The nanobody covered a largely helical surface of its target, an FCP1 homology domain-containing protein from a marine sediment metagenome. Charged and polar side chains dominated this surface, alongside a small hydrophobic patch where a helix met a loop.

Target sequence: MKPWIGVDLDGTLAEFHPVDDLNSLSFNPTGIGEPIQLMVDKVKCLLDRGDEVKIFTARVSEEWPERCGASKQDIREAIDNWLLKTFGRLLPVTCTKDSYCIELWDDIARSVVRNTGRIRG

Starting nanobody: QVQLQESGGGLVQAGGSLRLSCTASGRTSGILVMGWFRQAPGKEREFVATVPWRSGITDYADSVKGRFTISRDNAKNTVYLQMNSLKPEDTAVYYCAALVRTPSNPYGSDVYWGQGTQVTVSS

Co-folded model of the target and the binder:
Amino acid sequence: MKPWIGVDLDGTLAEFHPVDDLNSLSFNPTGIGEPIQLMVDKVKCLLDRGDEVKIFTARVSEEWPERCGASKQDIREAIDNWLLKTFGRLLPVTCTKDSYCIELWDDIARSVVRNTGRIRG
Amino acid sequence: QVQLQESGGGLVQAGGSLRLSCTASGRTSGILVMGWFRQAPGKEREFVATVPWRSGITDYADSVKGRFTISRDNAKNTVYLQMNSLKPEDTAVYYCAALVRTPSNPYGSDVYWGQGTQVTVSS
């Protein structure tokens, strides 16, 4: 296994506007927003350096097929098509962190200072 | 397991037209999406157009909208790119791509690429 950098999809690589209504079945598990080009370019730089990058997204978690009726395959096809159009290649996709994950890029993450209990600004 | 063969490239004057074809062979039953990408000298390969095999709802890069048309013939496993009103900046190697379902990973896909066909638009 090679160390990898996890990069979130919705809100980080792709525009994402959260659903405000709990009764809304309009969350589209296969609908992915437009690429955020500045972030796409940063990830391309990681890839150019030879870093292992994985798309780290809740869209592939087990919960979505049952919540929204879309198959896992439909969801994965949508992600793979988006990656191909945006990056010209596929990237590994996961919703699981393992011991080889060395960095996360995520709009909902809080950075912490290691071993201090402090949140970084 | 999937082979892609492009044809139809060449040299054309600005304002002219070309039609590219790409035929898939091999294990074509899992094709999900086919499309075209291009790579100009010194640039990264960029998206041009795609068509999902079942829905047929096409997508285009902004730079080609209104000038290029992608179409498909599912019976022949063939996708076409009609390129009209060509400009010198359309000069590139055009690659056919296919997104194909992975049998050994039912929740994943593989991408297959053709060898590329040169399109040169002279001013």

The structures and binding effects described here were computed estimates and would need experimental confirmation. Residues are numbered sequentially along each chain, without an antibody numbering scheme. Each trial was compared with the best design up to that point, called the reference, which was initially the starting nanobody.

In trial 1, Asp59→Tyr in CDR2 was predicted to weaken binding sharply. The aspartate had formed a salt bridge with the target's Lys85, whereas the tyrosine variant could not be placed reliably on the target. Losing the negative charge beside that lysine was a plausible cause, although the bulky ring might also have interfered. The substitution was dropped.

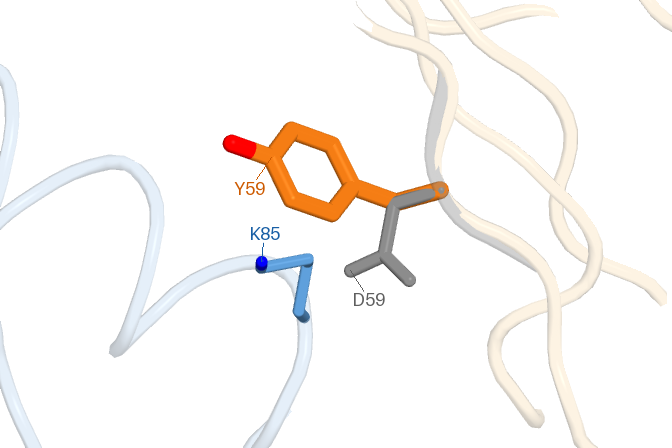
Asp59→Tyr near Lys85, with the variant laid onto the earlier design's pose; in the close-ups, old side chains are gray, new ones orange and target residues blue. Each close-up shows one of several predicted models, with close polar atoms joined by dashes; a bond that most other predictions lack is treated as absent in the text.

Trial 2 combined Leu32→His in CDR1 with Leu99→Asn and Pro106→Ser in CDR3, and predicted binding was greatly reduced. On the target, Leu32 had rested against Glu77, Leu99 against Asp80, Asn81 and Leu90, and Pro106 had only grazed Gln73. No dependable pose emerged for the variant. Making two packing side chains polar may have undermined the fit, but the effects could not be separated, and none of the substitutions was kept.

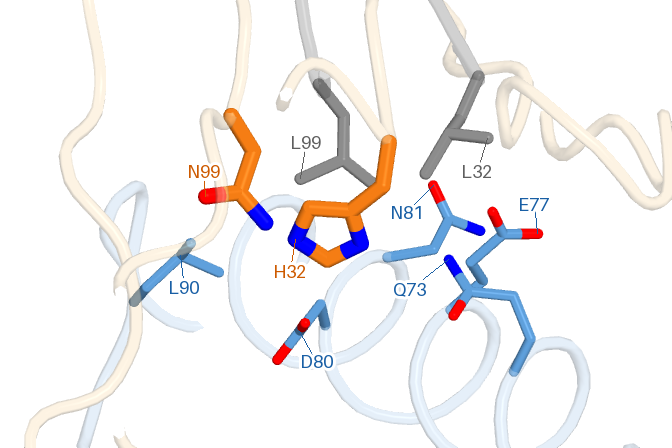
Leu99→Asn and Leu32→His, shown with the target's Gln73, Glu77, Asp80, Asn81 and Leu90.

Trial 3 paired Leu32→Ile with Thr102→Asn in CDR3 and was predicted to strengthen binding. Isoleucine lay against the target's Glu77 as leucine had, and position 102 made no lasting contact before or after. The new interaction came from the binder's Arg101, which gained a salt bridge with Glu77. One or both substitutions may have helped position that arginine. This design became the reference.

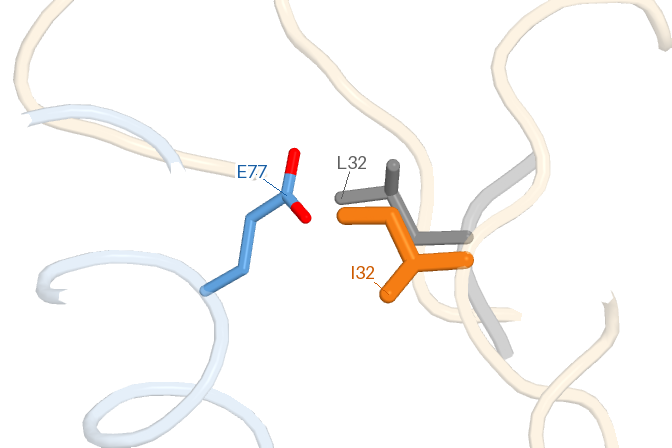
Leu32→Ile beside the target's Glu77.

With Pro52→Leu in CDR2, in trial 4, predicted binding improved. Proline had made no persistent contact, and leucine only brushed the target's Asn81. Relative to the reference, the binder's Thr50 gained packing against the target's Lys85, while its Arg54 lost a salt bridge with the target's Asp74. So light a touch at position 52 hardly explained the gain, and removing proline's backbone constraint may have let the loop settle differently. Leu52 was carried forward.

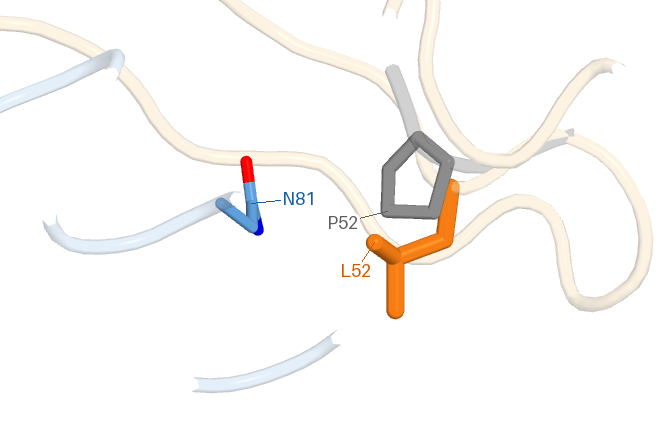
Pro52→Leu next to the target's Asn81.

Trial 5 introduced Leu52→Met and, in CDR3, Tyr107→Thr, leaving predicted binding essentially unchanged. Methionine grazed the target's Asn81 much as leucine had. Threonine gave up the tyrosine's packing against the target's Lys72 but preserved the backbone hydrogen bond to its Arg76. This suggested that the aromatic ring was dispensable, at least in this pairing. The reference stayed in place.

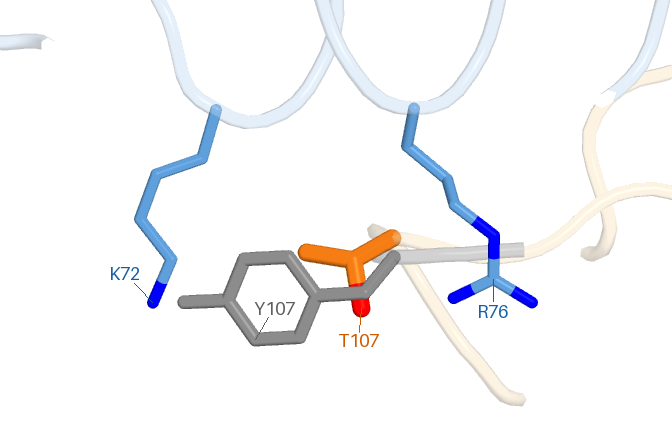
Tyr107→Thr with the target's Lys72 and Arg76.

In trial 6, the CDR3 substitutions Arg101→Gln and Tyr107→Phe were predicted to weaken binding. Arginine had packed against the target's Gln73 and formed a salt bridge with its Glu77, while glutamine offered just a hydrogen bond to Glu77. Phenylalanine retained both of the tyrosine's contacts, with the target's Lys72 and Arg76. Trading a charge pair for a neutral interaction was therefore the likelier cause, though it was not tested alone. Neither substitution was retained.

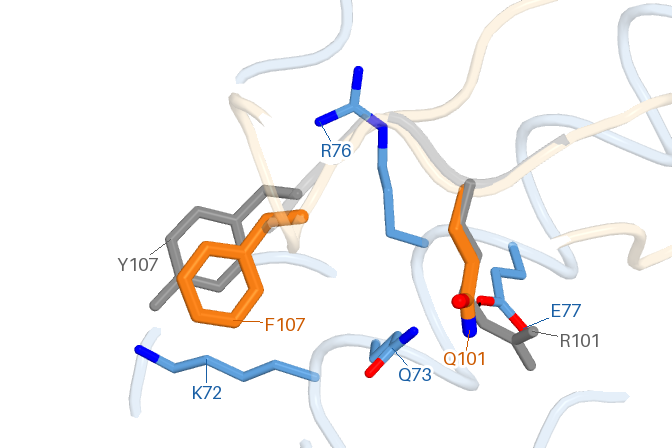
Tyr107→Phe and Arg101→Gln among the target's Lys72, Gln73, Arg76 and Glu77.

Trial 7 brought together Ile32→Asp, Leu99→Phe and Tyr107→Phe, and predicted binding fell steeply. The variant had no trustworthy pose, so its contacts were unknown. Aspartate put a negative charge where isoleucine had touched the target's Glu77, inviting repulsion, and Phe99 may have been too large for the space by the target's Asp80, Asn81 and Leu90. Phe107 had preserved its contacts in the previous trial and seemed less suspect. All three were discarded.

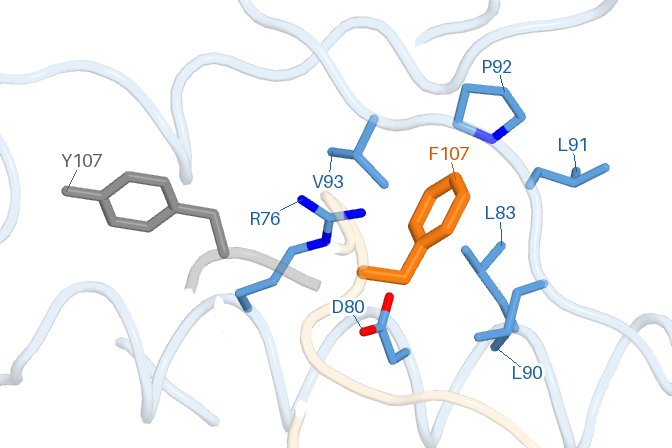
Tyr107→Phe laid onto the earlier design's pose, with target residues including Arg76, Asp80 and Leu90.

For Leu99→Val, Tyr107→Gly and Gly108→Asn, all in CDR3, trial 8 showed reduced predicted binding. The shorter valine touched the target's Leu84 and Leu90 but no longer its Asp80 or Asn81. Gly107 kept only the backbone hydrogen bond to the target's Arg76, and Asn108 skimmed Arg76 where glycine had also skimmed Asp80.

Elsewhere, the binder's Thr50 and Leu52 gained contacts with the target's Asn81, and its Asp59 packed against Lys85. However, the binder's Phe37 and Thr50 lost their packing on that lysine, and its Glu44 lost a salt bridge with the target's Lys44. Such scattered changes suggested that the nanobody had shifted, with no single substitution clearly responsible. The reference was kept.

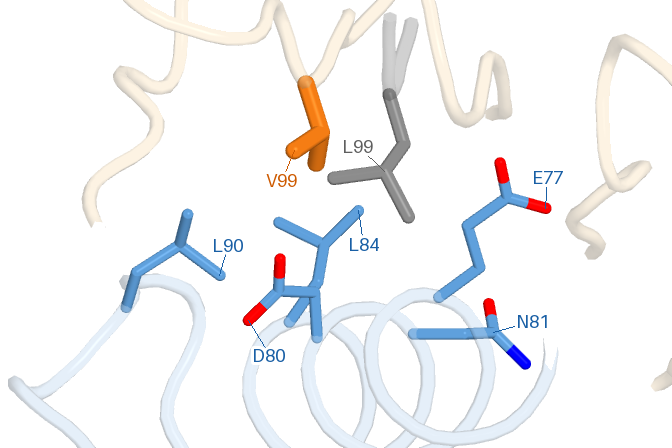
Leu99→Val with the target's Glu77, Asp80, Asn81, Leu84 and Leu90.

Asp59→Ala, in trial 9, was predicted to weaken binding severely. Alanine could not form the salt bridge with the target's Lys85, and the variant's placement was uncertain. Since a small side chain had now fared as poorly as a large one, the missing carboxylate was a better explanation than crowding. Asp59 stayed.

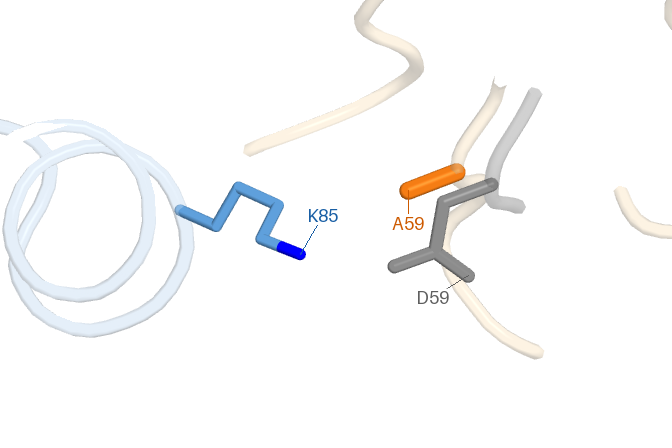
Asp59→Ala beside the target's Lys85.

Trial 10 made the substitutions Leu52→Gln, Leu99→Lys and, in CDR3, Val111→Tyr, with a large drop in predicted binding. Leu52 had barely reached the target's Asn81, but Leu99 and Val111 had both packed against its Leu90, with Val111 also covering its Leu84. No reliable complex was obtained. A charge and a large ring may have been hard to accommodate on this hydrophobic patch, and the set was dropped.

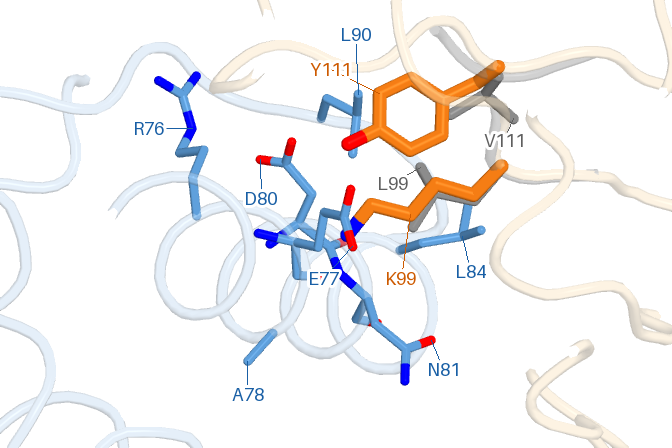
Leu99→Lys and Val111→Tyr laid onto the earlier design's pose, with target residues including Asp80, Asn81, Leu84 and Leu90.

In trial 11, Leu99→Phe, Gly108→Arg and Ser109→Arg left predicted binding much reduced. All three original residues had touched the target's Asp80, with Ser109 packing against it and hydrogen bonding through both backbone and side chain. The variant lacked a credible pose. Arginine can pair with aspartate, but three larger side chains probably crowded this close-fitting stretch of CDR3. The reference did not change.

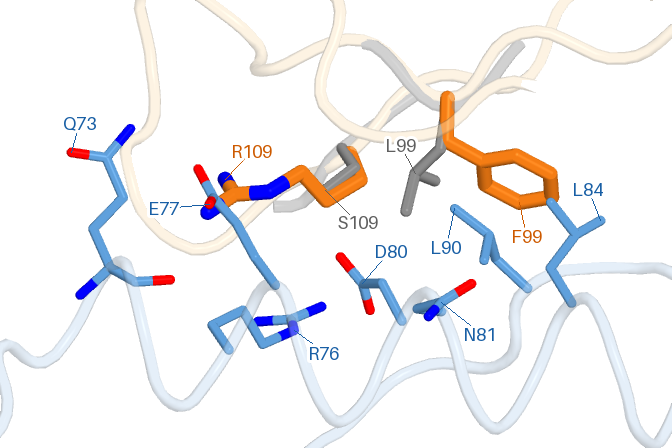
Leu99→Phe and Ser109→Arg laid onto the earlier design's pose, with target residues including Arg76, Glu77, Asp80 and Leu90.

Trial 12 combined Val33→Thr in CDR1 with Leu52→Ile and Ser55→Asp in CDR2, and predicted binding was improved. Valine had packed against the target's Asn81, and threonine, similar in size but carrying a hydroxyl, hydrogen bonded to it. Ile52 still only grazed Asn81, and position 55 had no stable contact in either form. The binder's Asp59 also gained packing against the target's Lys85. The new hydrogen bond was an appealing explanation, although no variant isolated it. All three substitutions entered the reference.

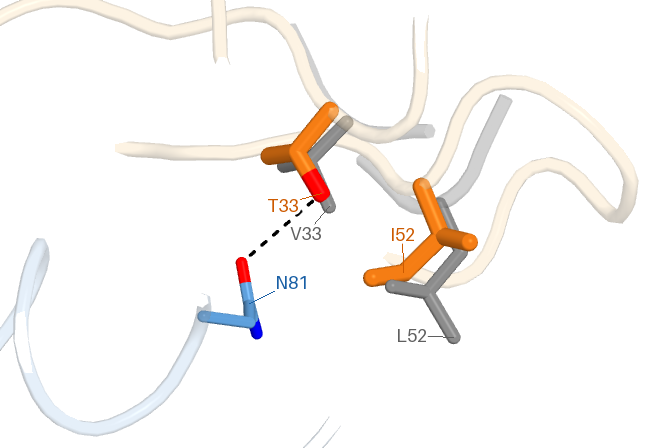
Val33→Thr and Leu52→Ile around the target's Asn81.

Tyr107→Gln and Ser109→Tyr, in trial 13, were predicted to weaken binding substantially. Tyr107 had contacted the target's Lys72 and Arg76, and Ser109 had packed against and hydrogen bonded to its Asp80. The variant could not be positioned with confidence. Because position 107 had accepted threonine earlier, replacing the compact serine with a ring seemed the more probable cause. Both were set aside.

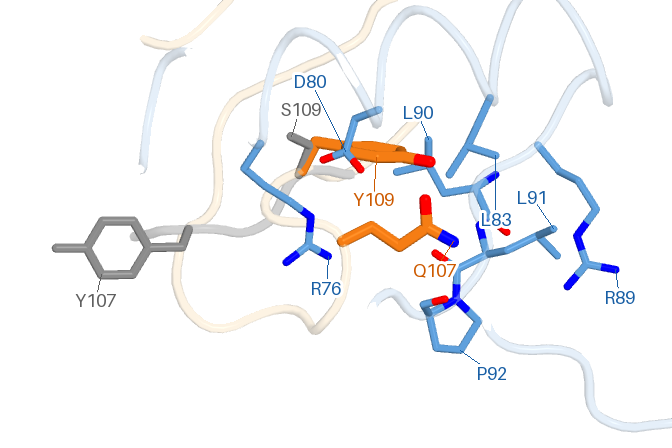
Tyr107→Gln and Ser109→Tyr laid onto the earlier design's pose, with target residues including Arg76, Asp80 and Leu90.

Trial 14 tested Thr33→Tyr alone, and predicted binding was strongly reduced. Tyrosine packed against the target's Asn81 and Leu84, but the hydrogen bond to Asn81 disappeared, as did the packing of the binder's Asp59 on the target's Lys85. Earlier references had managed with valine and no such hydrogen bond, so the ring's bulk probably contributed to the loss. Thr33 was retained.

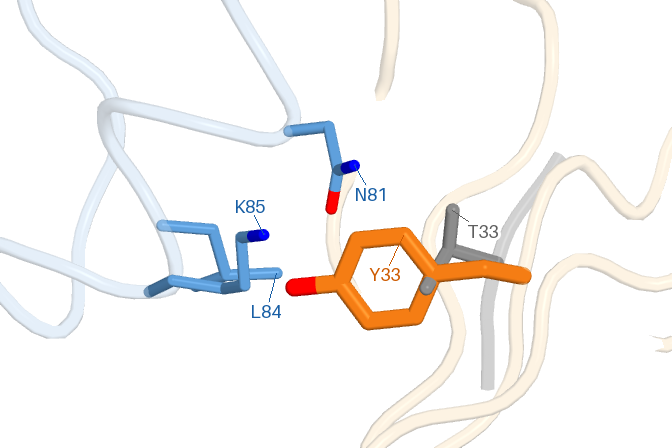
Thr33→Tyr with the target's Asn81, Leu84 and Lys85.

In trial 15, Ile52→Leu, Gly108→Glu and Ser109→Arg were predicted to weaken binding considerably. Position 52 kept its light touch on the target's Asn81, while Glu108 lost glycine's faint contacts with the target's Arg76 and Asp80. In place of serine's hydrogen bond to Asp80, Arg109 formed salt bridges with the target's Glu77 and Asp80, packed against both and Arg76, and hydrogen bonded to the backbone of its Gln73. The binder's Asp59 lost its packing on the target's Lys85. The richer contacts did not explain the outcome, which might have reflected loop strain or the cost of burying charges. The variant was not adopted.

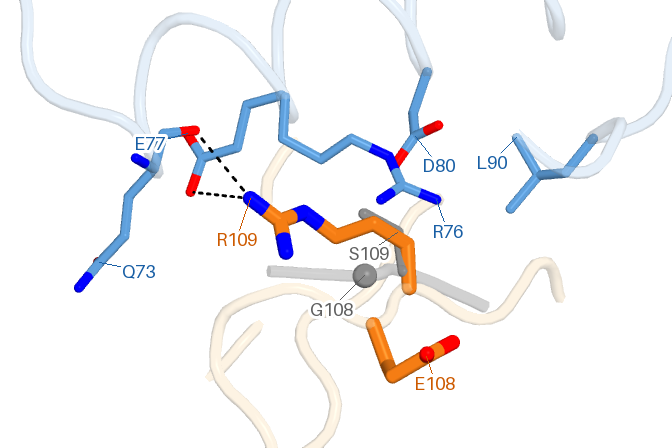
Ser109→Arg and Gly108→Glu with the target's Gln73, Arg76, Glu77, Asp80 and Leu90.

The best design overall came from trial 12 and differed from the start by Leu32→Ile, Val33→Thr, Pro52→Ile, Ser55→Asp and Thr102→Asn. Its predicted binding was greatly improved over the starting nanobody, and its interface was modelled with confidence.

Final nanobody: QVQLQESGGGLVQAGGSLRLSCTASGRTSGIITMGWFRQAPGKEREFVATVIWRDGITDYADSVKGRFTISRDNAKNTVYLQMNSLKPEDTAVYYCAALVRNPSNPYGSDVYWGQGTQVTVSS

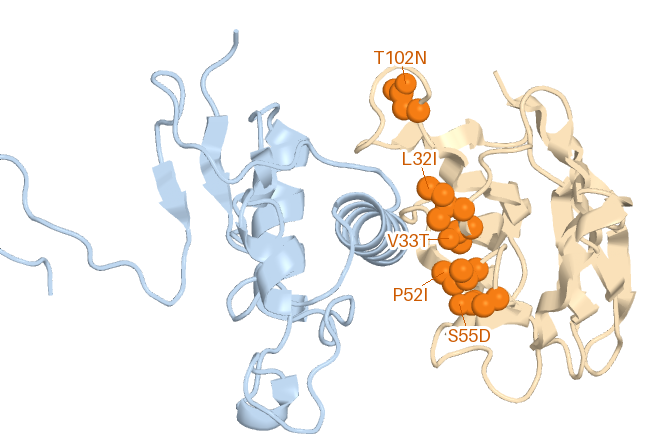
The whole final complex, with the target in pale blue, the binder in pale orange and the side chains that differ from the start as orange spheres.

Taken together, the predictions favored a binder that met the target's charges with well-placed partners: Asp59 for the target's Lys85, the best-supported requirement, and Arg101 for its Glu77. They favored small hydroxyl side chains against the helix, with Thr33 at the target's Asn81 and Ser109 at its Asp80, and medium aliphatic ones for packing, with Ile32 on its Glu77 and Leu99 and Val111 at its hydrophobic patch. In the binder's untested framework, Phe37 and Trp113 covered the target's Leu84, Phe47 lay against its Lys85, and Glu44 paired with its Lys44 despite the like-charged Asp48 nearby.

Binder position 52 did better with an aliphatic residue than with proline, and position 107 appeared flexible, contributing a backbone hydrogen bond to the target's Arg76. The predictions argued against removing the acid at binder position 59 or putting a bulky ring at 33. Less directly, since these came in combinations, they disfavored an acid at 32, a neutral residue at 101, replacing Leu99, and enlarging positions 108, 109 or 111, even when the larger side chain added contacts.